# Minibinder design against the DUF7344 domain-containing protein of Halorubrum vacuolatum

Target sequence: MTLVGKPQSFSHSNEVDEVLNALSNARRRRLLLLLDQRSEPVSAGELATEIAARENGIEPNAVSCQQRKRVYIALTQHHLAILDEVGAIDYDEQGKRLTATEHTAALTEFLTDLSAAYSRGDDGR

Starting binder: MSKVVRFLRLLIELLRHLPPSISPEDFERLASRYERFVERAGGEGAEEERRELREIEEARRRR

Backbone model:
Amino acid sequence: MTLVGKPQSFSHSNEVDEVLNALSNARRRRLLLLLDQRSEPVSAGELATEIAARENGIEPNAVSCQQRKRVYIALTQHHLAILDEVGAIDYDEQGKRLTATEHTAALTEFLTDLSAAYSRGDDGR
Amino acid sequence: MSKVVRFLRLLIELLRHLPPSISPEDFERLASRYERFVERAGGEGAEEERRELREIEEARRRR
Repeated sequence: MTLVGKPQSFSHSNEVDEVLNALSNARRRRLLLLLDQRSEPVSAGELATEIAARENGIEPNAVSCQQRKRVYIALTQHHLAILDEVGAIDYDEQGKRLTATEHTAALTEFLTDLSAAYSRGDDGR
Repeated sequence: MSKVVRFLRLLIELLRHLPPSISPEDFERLASRYERFVERAGGEGAEEERRELREIEEARRRR
């Protein structure tokens, strides 16, 4: 059970919960860091491999097809659309490729500080 | 509505919903990053976003 997704009291509560889940998730922060280091479009498949490797504590070349596929489905059906909607990335849904935007680096910095702030606040309660 | 405006609106709601346990130092850091976003992306039309940020800052200062 996570601390995100607490009862909603505002008209935008569901949207905020989705954004908090998307922005505070280590998977998405890692995605933004990887994308910020690239000047060319990156495939959702490549990102899925990198993320699966990190989640399982293994090298990318050791990632199984099933491990990658699970992440790939989550990215293409949910995460990438949310990040594109907020301008964090530029996602070509048909080509399954994405690029950094002018906001990617700034957002990455914001998410790093946000994640740290939640960690410190959660601990102190 | 442009993606930039949607982005700024979502970030301000994230700041508004930060729990009271978030330290003043961490809040100030996040608020400063938001202000930089507004300045860079919002141009002259960002007054509403700045007003909302000031309201959030004031509310947290009183708690």

Every structure and outcome here is a computed prediction, and none has been tested experimentally.

## The two binder helices

The first candidate applies F7K, D26R and L30I to the starting design, which serves as the reference. In helix 1, F7 rests on target V86 and L107. In helix 2, D26 forms a salt bridge with target R120, and L30 lies against target F110, D113 and L114. If the binder takes on these substitutions, its predicted engagement is severely impaired. No reliable pose emerges. Lysine in a hydrophobic site and arginine facing arginine are both plausible causes.

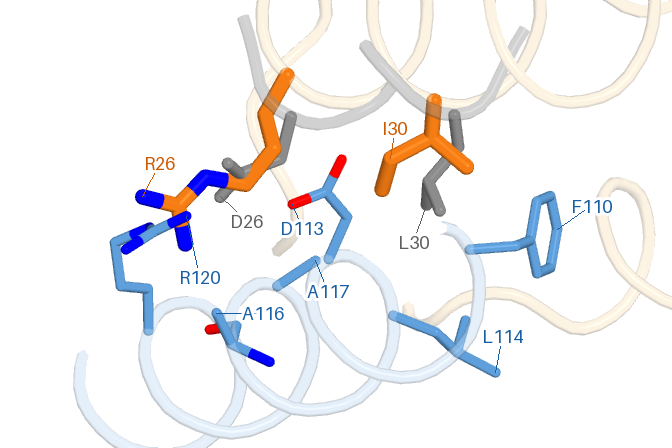
L30I and D26R overlaid on the earlier pose near target F110, L114 and R120, with old side chains gray, new ones orange and target residues blue. These views use one predicted model apiece and draw its polar contacts as dashes; a bond that most other predictions lack is treated as absent in the text.

The next combines L10K, P19E and L30E. L10 touches target V19 and V86, P19 in the loop meets target Y118, and L30 covers target F110 and L114. Predicted affinity turns out far lower. The binder has no dependable placement, probably because charges replace nonpolar contacts, with E30 also likely to face the target's acidic D113.

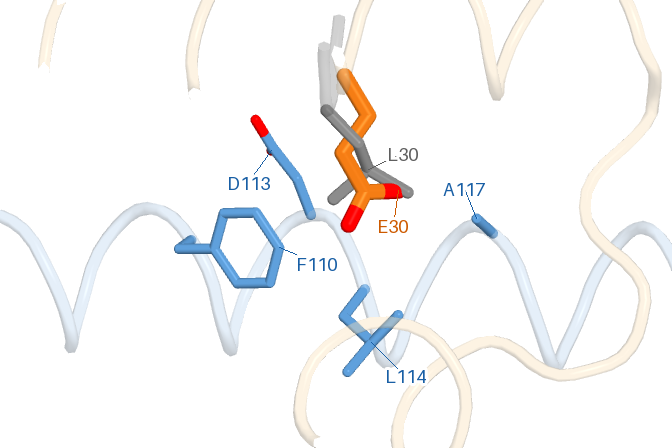
L30E overlaid on the earlier pose beside target F110, D113 and L114.

## Helix 1 and the connecting loop

V4G, L10F and S23R alter a valine touching target H103, the leucine on target V19 and V86, and a loop serine with no steady contact. Relative to the reference, they seem to favor complex formation in the model, and this candidate becomes the reference. F10 reaches target V19, L20 and L23, binder R23 meets target R120, and G4 only grazes target H103. Binder R6 switches its salt bridge from target E85 to E18. The larger ring may fill the hydrophobic patch better, though its contribution is not isolated.

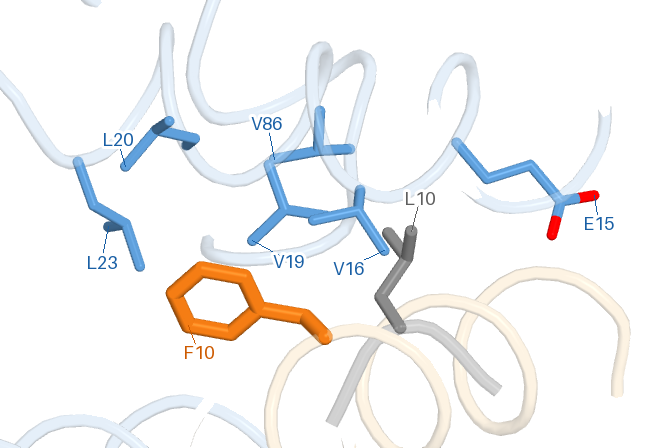
L10F among target V19, L20, L23 and V86.

R9Y, L14A, L15I and H17N all fall in helix 1. R9 only brushes target E15 and V16, L14 and L15 touch target F110, and H17 grazes target Y118. With these in place, the target is predicted to be engaged better than by the reference, and all four carry forward. Y9 packs against target H12 and hydrogen bonds to it, while A14 and I15 keep the F110 contact. The new H12 interaction may help, as may a smaller residue at 14 next to the bulky F10.

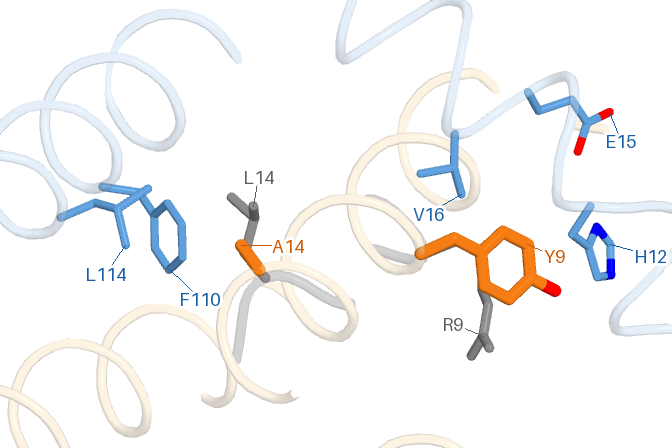
R9Y and L14A with target H12, E15, V16 and F110.

In the candidate with L11Q, S21N and E39R, the outgoing L11 touches target F110, S21 barely reaches target G121, and E39 has no lasting contact. If the binder takes these on, its predicted engagement is roughly preserved, and the reference stays. Q11 still meets F110, N21 hydrogen bonds to the G121 backbone, and R39 makes no steady contact. Binder F10 also gains target L107 and F110. The added contacts either matter little or offset a cost of the polar Q11.

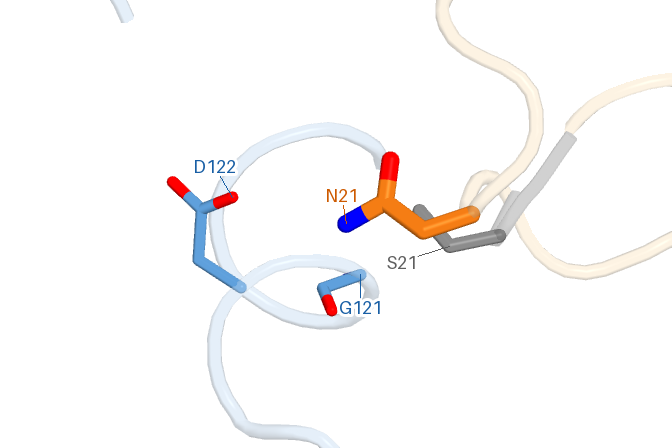
S21N beside target G121 and D122.

## The binder's contacts around target F110, R120 and V86

I15M, D26G and L30A replace the isoleucine on target F110, the aspartate paired with target R120, and the leucine spanning target F110 to L114. Computed affinity comes out far lower. The model finds no trustworthy pose. Glycine removes the salt bridge and may loosen helix 2, while alanine probably leaves a gap in the packing.

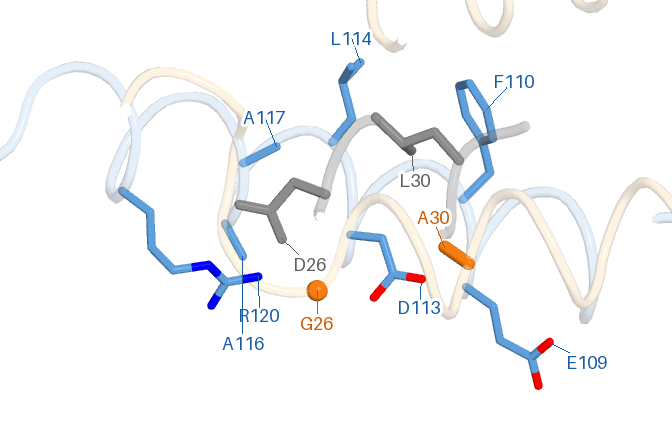
L30A and D26G overlaid on the earlier pose near target F110, L114 and R120.

Next come K3I, R6Q and D26F. K3 lies on target V86 and G87. R6 pairs with target E18 and hydrogen bonds to the target's E85 backbone, and D26 pairs with target R120. Relative to the reference, the set is predicted to strongly disfavor complex formation. Its placement is uncertain. Neither glutamine nor phenylalanine can form a salt bridge, so charge pairing is presumably lost on both helices.

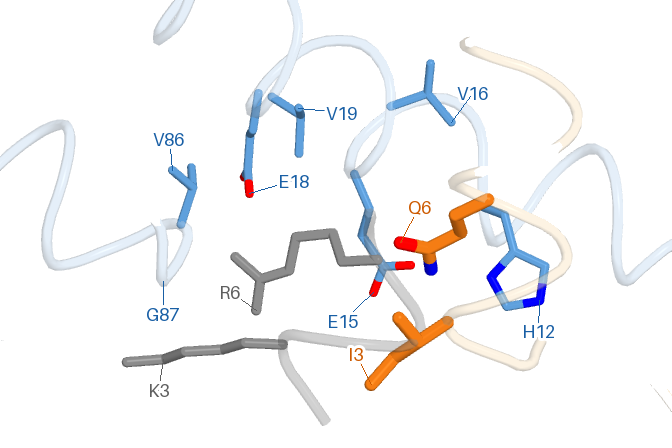
K3I and R6Q overlaid on the earlier pose near target E15, E18, V86 and G87.

K3E, R6W, F7H and P19K revisit K3 and R6, along with the proline on target Y118 and the ring of F7, now nestled among target V19, V86, G87, A88, H103 and L107. With these in place, modelled engagement is far worse than the reference's. No clear pose results. Histidine is likely too polar for the F7 site, and the helix loses positive charges near acidic target residues.

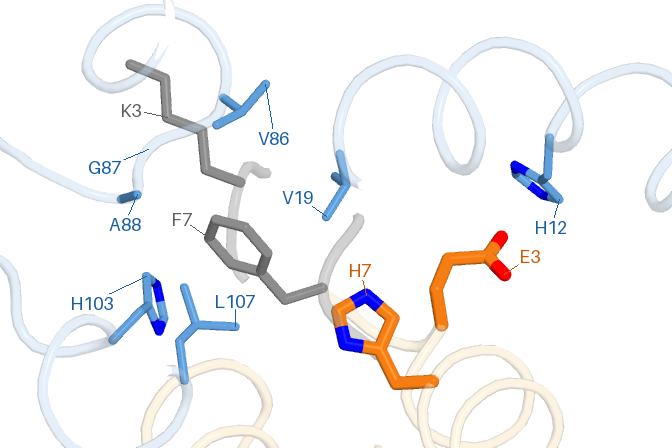
F7H and K3E overlaid on the earlier pose near target V19, V86, H103 and L107.

R6L, F10H and L18V change the partner of target E18, the ring against target V19, L20, L23 and L111, and a loop leucine on target Y118. If the binder adopts them, its engagement is expected to be badly impaired. The model cannot place it with confidence. A lost salt bridge, a polar ring among aliphatic side chains and a shorter reach toward Y118 could each contribute.

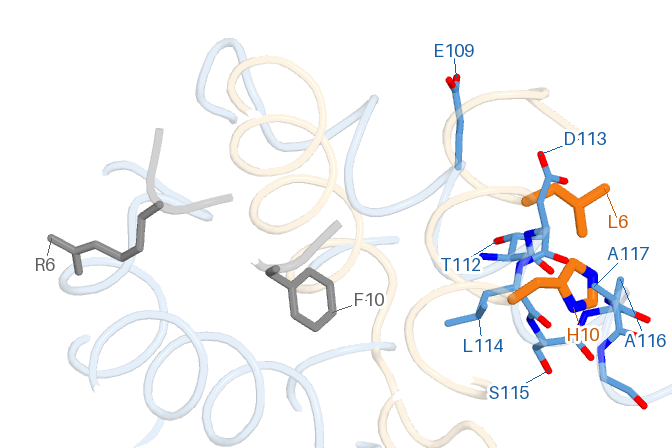
F10H and R6L overlaid on the earlier pose, with target residues including D113, L114, A117 and Y118.

Another candidate carries G4Q, F10M, A14L and I15M. G4 hardly touches target H103, F10 occupies the patch around target L20, and A14 and I15 lie on target F110. Predicted affinity turns out far lower. M10 touches target V19 and V86, leaving L20 and L23 to binder L14, while Q4 and M15 add no contacts. Binder R6 swings from target E18 back to E85. Covering the patch from position 14 appears not to make up for the lost ring.

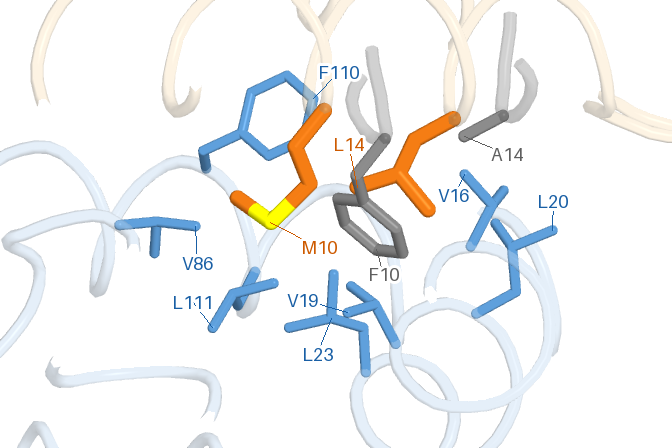
F10M and A14L with target V19, L20, L23, V86 and F110.

## Helix 2, the loop and their helix 1 neighbors

P19L, R33K and F37M affect the proline on target Y118, an arginine bridging target E109 and D113, and a ring on target H103 and A106. Relative to the reference, they seem to weigh heavily against complex formation in the prediction. No pose is well supported. Lysine keeps the charge but may span two carboxylates less well than arginine, and the other substitutions give up rigid side chains.

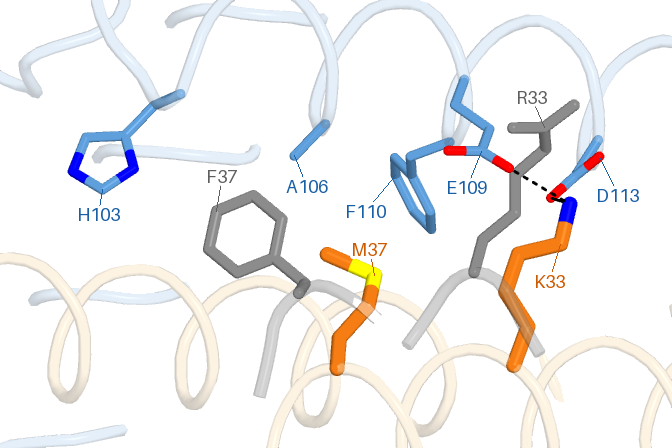
R33K and F37M near target H103, A106, E109 and D113.

L18F, D26E and R40N act where L18 meets target Y118, D26 pairs with target R120, and R40 skims target A106. With these in place, the target is predicted to be engaged far worse than by the reference. There is no reliable pose to explain why. Since E26 keeps the charge, side-chain length there or added bulk at 18 may be responsible.

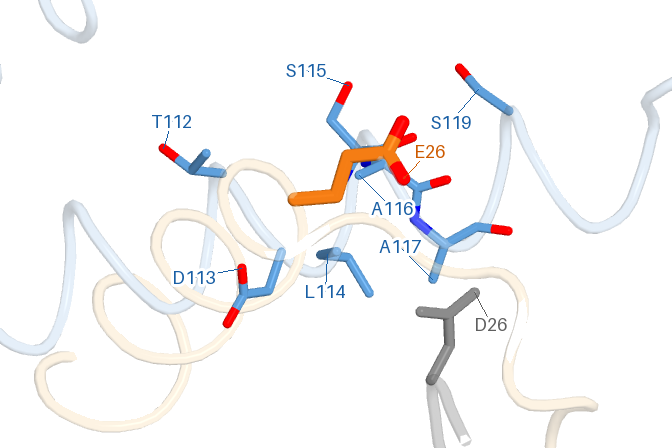
D26E overlaid on the earlier pose near target D113, A116 and A117.

Y9H, F10L and L11W replace adjacent residues that contact target H12, the target L20 patch and target F110, respectively. If the binder takes them on, its modelled engagement is greatly impaired. H9 hydrogen bonds to target E15, W11 adds target A106, and binder K3 and R6 form salt bridges with target D84 and E85. However, L10 reaches only target V19 and V86, and binder F7 loses V19. The new contacts apparently cannot offset the thinner hydrophobic packing.

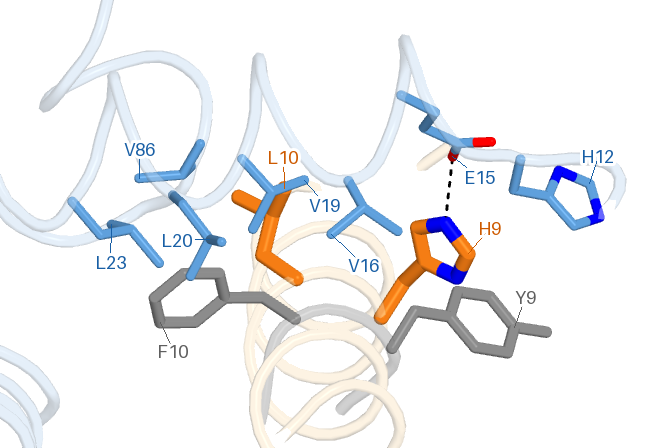
F10L and Y9H with target H12, E15, V19, L20 and L23.

L11M, L18H, I22A and D26S change residues on target F110 (L11), Y118 (L18 and I22), A117 (I22 and D26) and R120 (D26). Expected affinity falls far below the reference's. The binder finds no settled position. Probably the loop loses its nonpolar cover over Y118 just as the neighboring salt bridge disappears.

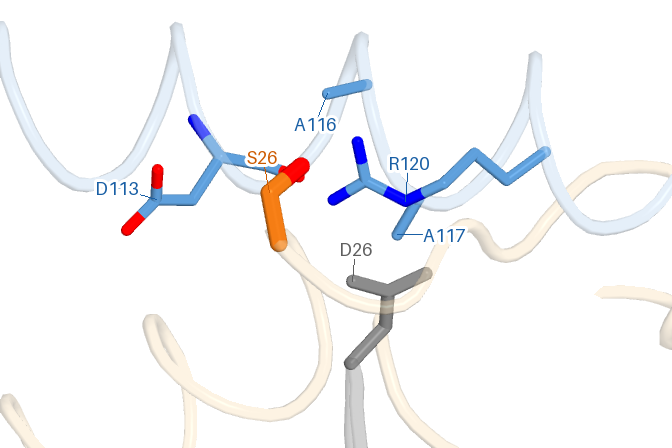
D26S overlaid on the earlier pose near target A117 and R120.

F7Y, Y9M and R33L alter the ring beside target V86 and L107, the tyrosine bonded to target H12, and the arginine between target E109 and D113. Relative to the reference, they are predicted to disfavor complex formation sharply. The pose is unreliable. A hydroxyl may not fit the enclosed F7 site, and leucine cannot pair with either acid.

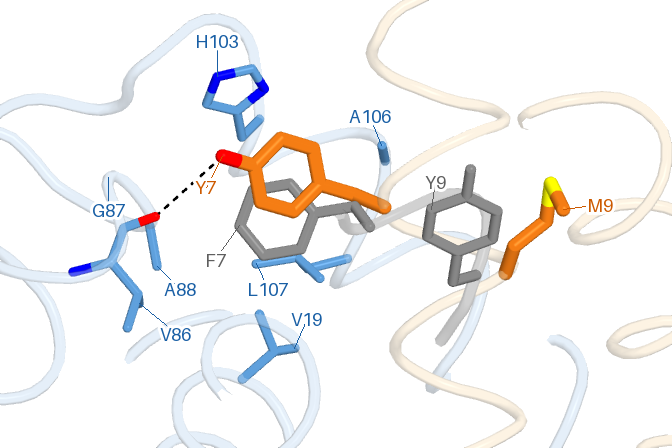
F7Y and Y9M with target V19, V86, H103 and L107.

## The binder's N-terminal end and loop

M1F, I22E and R23P replace a methionine on target H12 and E15, an isoleucine on target A117 and Y118, and an arginine against target R120. With these in place, computed engagement is far worse than the reference's. No convincing pose forms. Glutamate brings charge to a nonpolar contact, and proline may distort the loop.

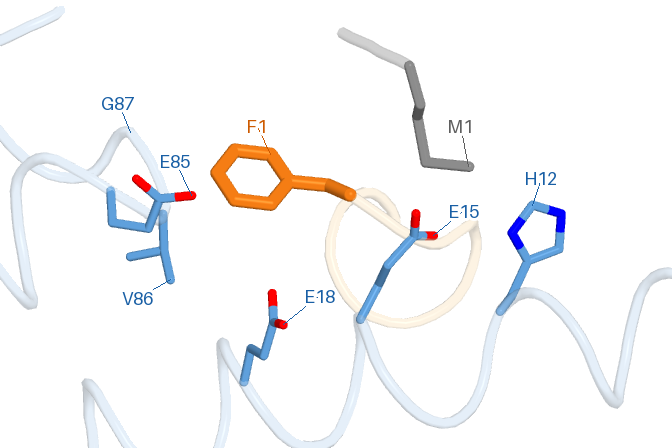
M1F overlaid on the earlier pose near target H12, E15 and E18.

K3E, F10Y and R23H involve the lysine on target V86 and G87, the ring in the target L20 patch, and the arginine on target R120. If the binder takes these on, its predicted engagement is severely impaired. The pose shifts: Y10 touches target V19, L23 and V86 but loses L20 and L111, E3 barely makes contact, and H23 makes no steady one. Binder R6 loses its bridge to target E18. The patch may reject a hydroxyl, and the target's nearby acids may repel E3.

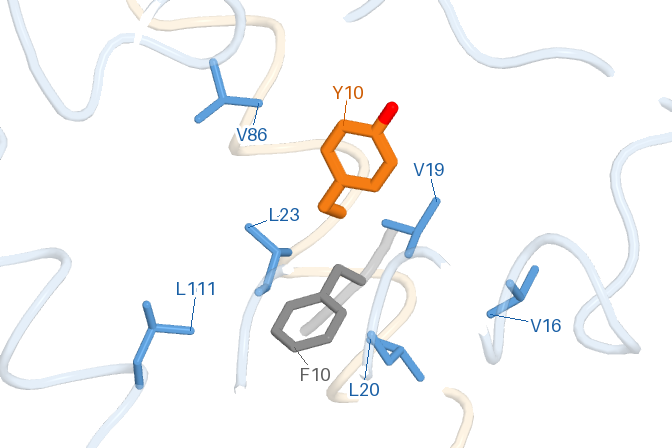
F10Y among target V19, L20, L23, V86 and L111.

M1I, Y9M and A14T change the methionine on target H12 and E15, the tyrosine bonded to H12, and the alanine on target F110. Predicted affinity turns out higher, and all three are kept. I1 has no steady contact, M9 rests on target V16, and T14 touches target L114 as well as F110. Threonine may fill spare room without crowding binder F10. The H12 hydrogen bond appears dispensable, and the earlier loss with Y9M more likely came from F7Y or R33L.

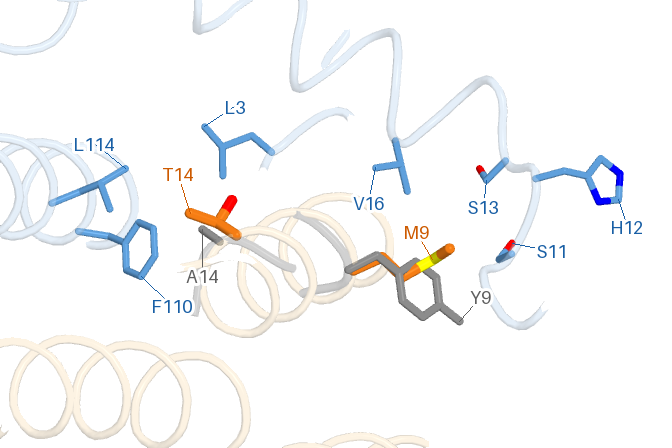
Y9M and A14T with target H12, V16, F110 and L114.

## The resulting interface

This last candidate is the best overall, with a confidently modelled interface and predicted binding far better than the start's. It carries M1I, V4G, R9M, L10F, L14T, L15I, H17N and S23R.

Final binder: ISKGVRFLMFLIETIRNLPPSIRPEDFERLASRYERFVERAGGEGAEEERRELREIEEARRRR

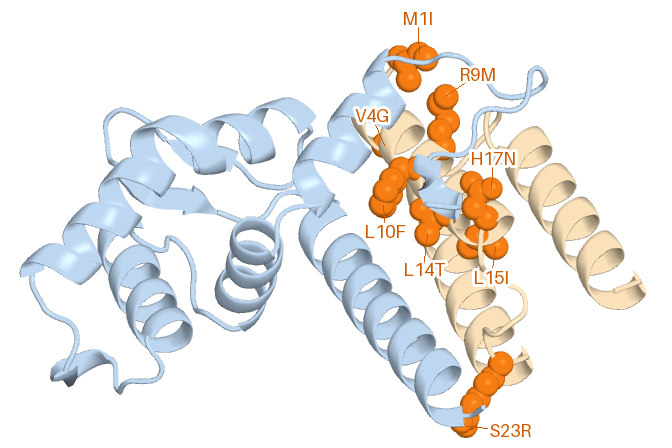
The whole final complex, with the target pale blue, the binder pale orange and side chains that differ from the start as orange spheres.

Because substitutions always come in groups, the preference at any one position is an inference. The predictions favor phenylalanine at binder position 7, against target V86, H103 and L107, and at 10, against target V19, L20 and L23. Target F110 is covered by binder L11, I15, L30 and a modest side chain at 14, and position 11 also tolerates glutamine. Binder M9 and F37 add nonpolar packing, and the loop's L18, P19 and I22 cover target Y118.

Around this core, the predictions favor matched charges: binder R6 with target E18, D26 with target R120, and R33 with target E109 and D113. They disfavor candidates that put polar rings or charges at 7 and 10, shrink or charge 22 and 30, make position 3 acidic, or replace the salt-bridging residues, even with side chains of the same charge.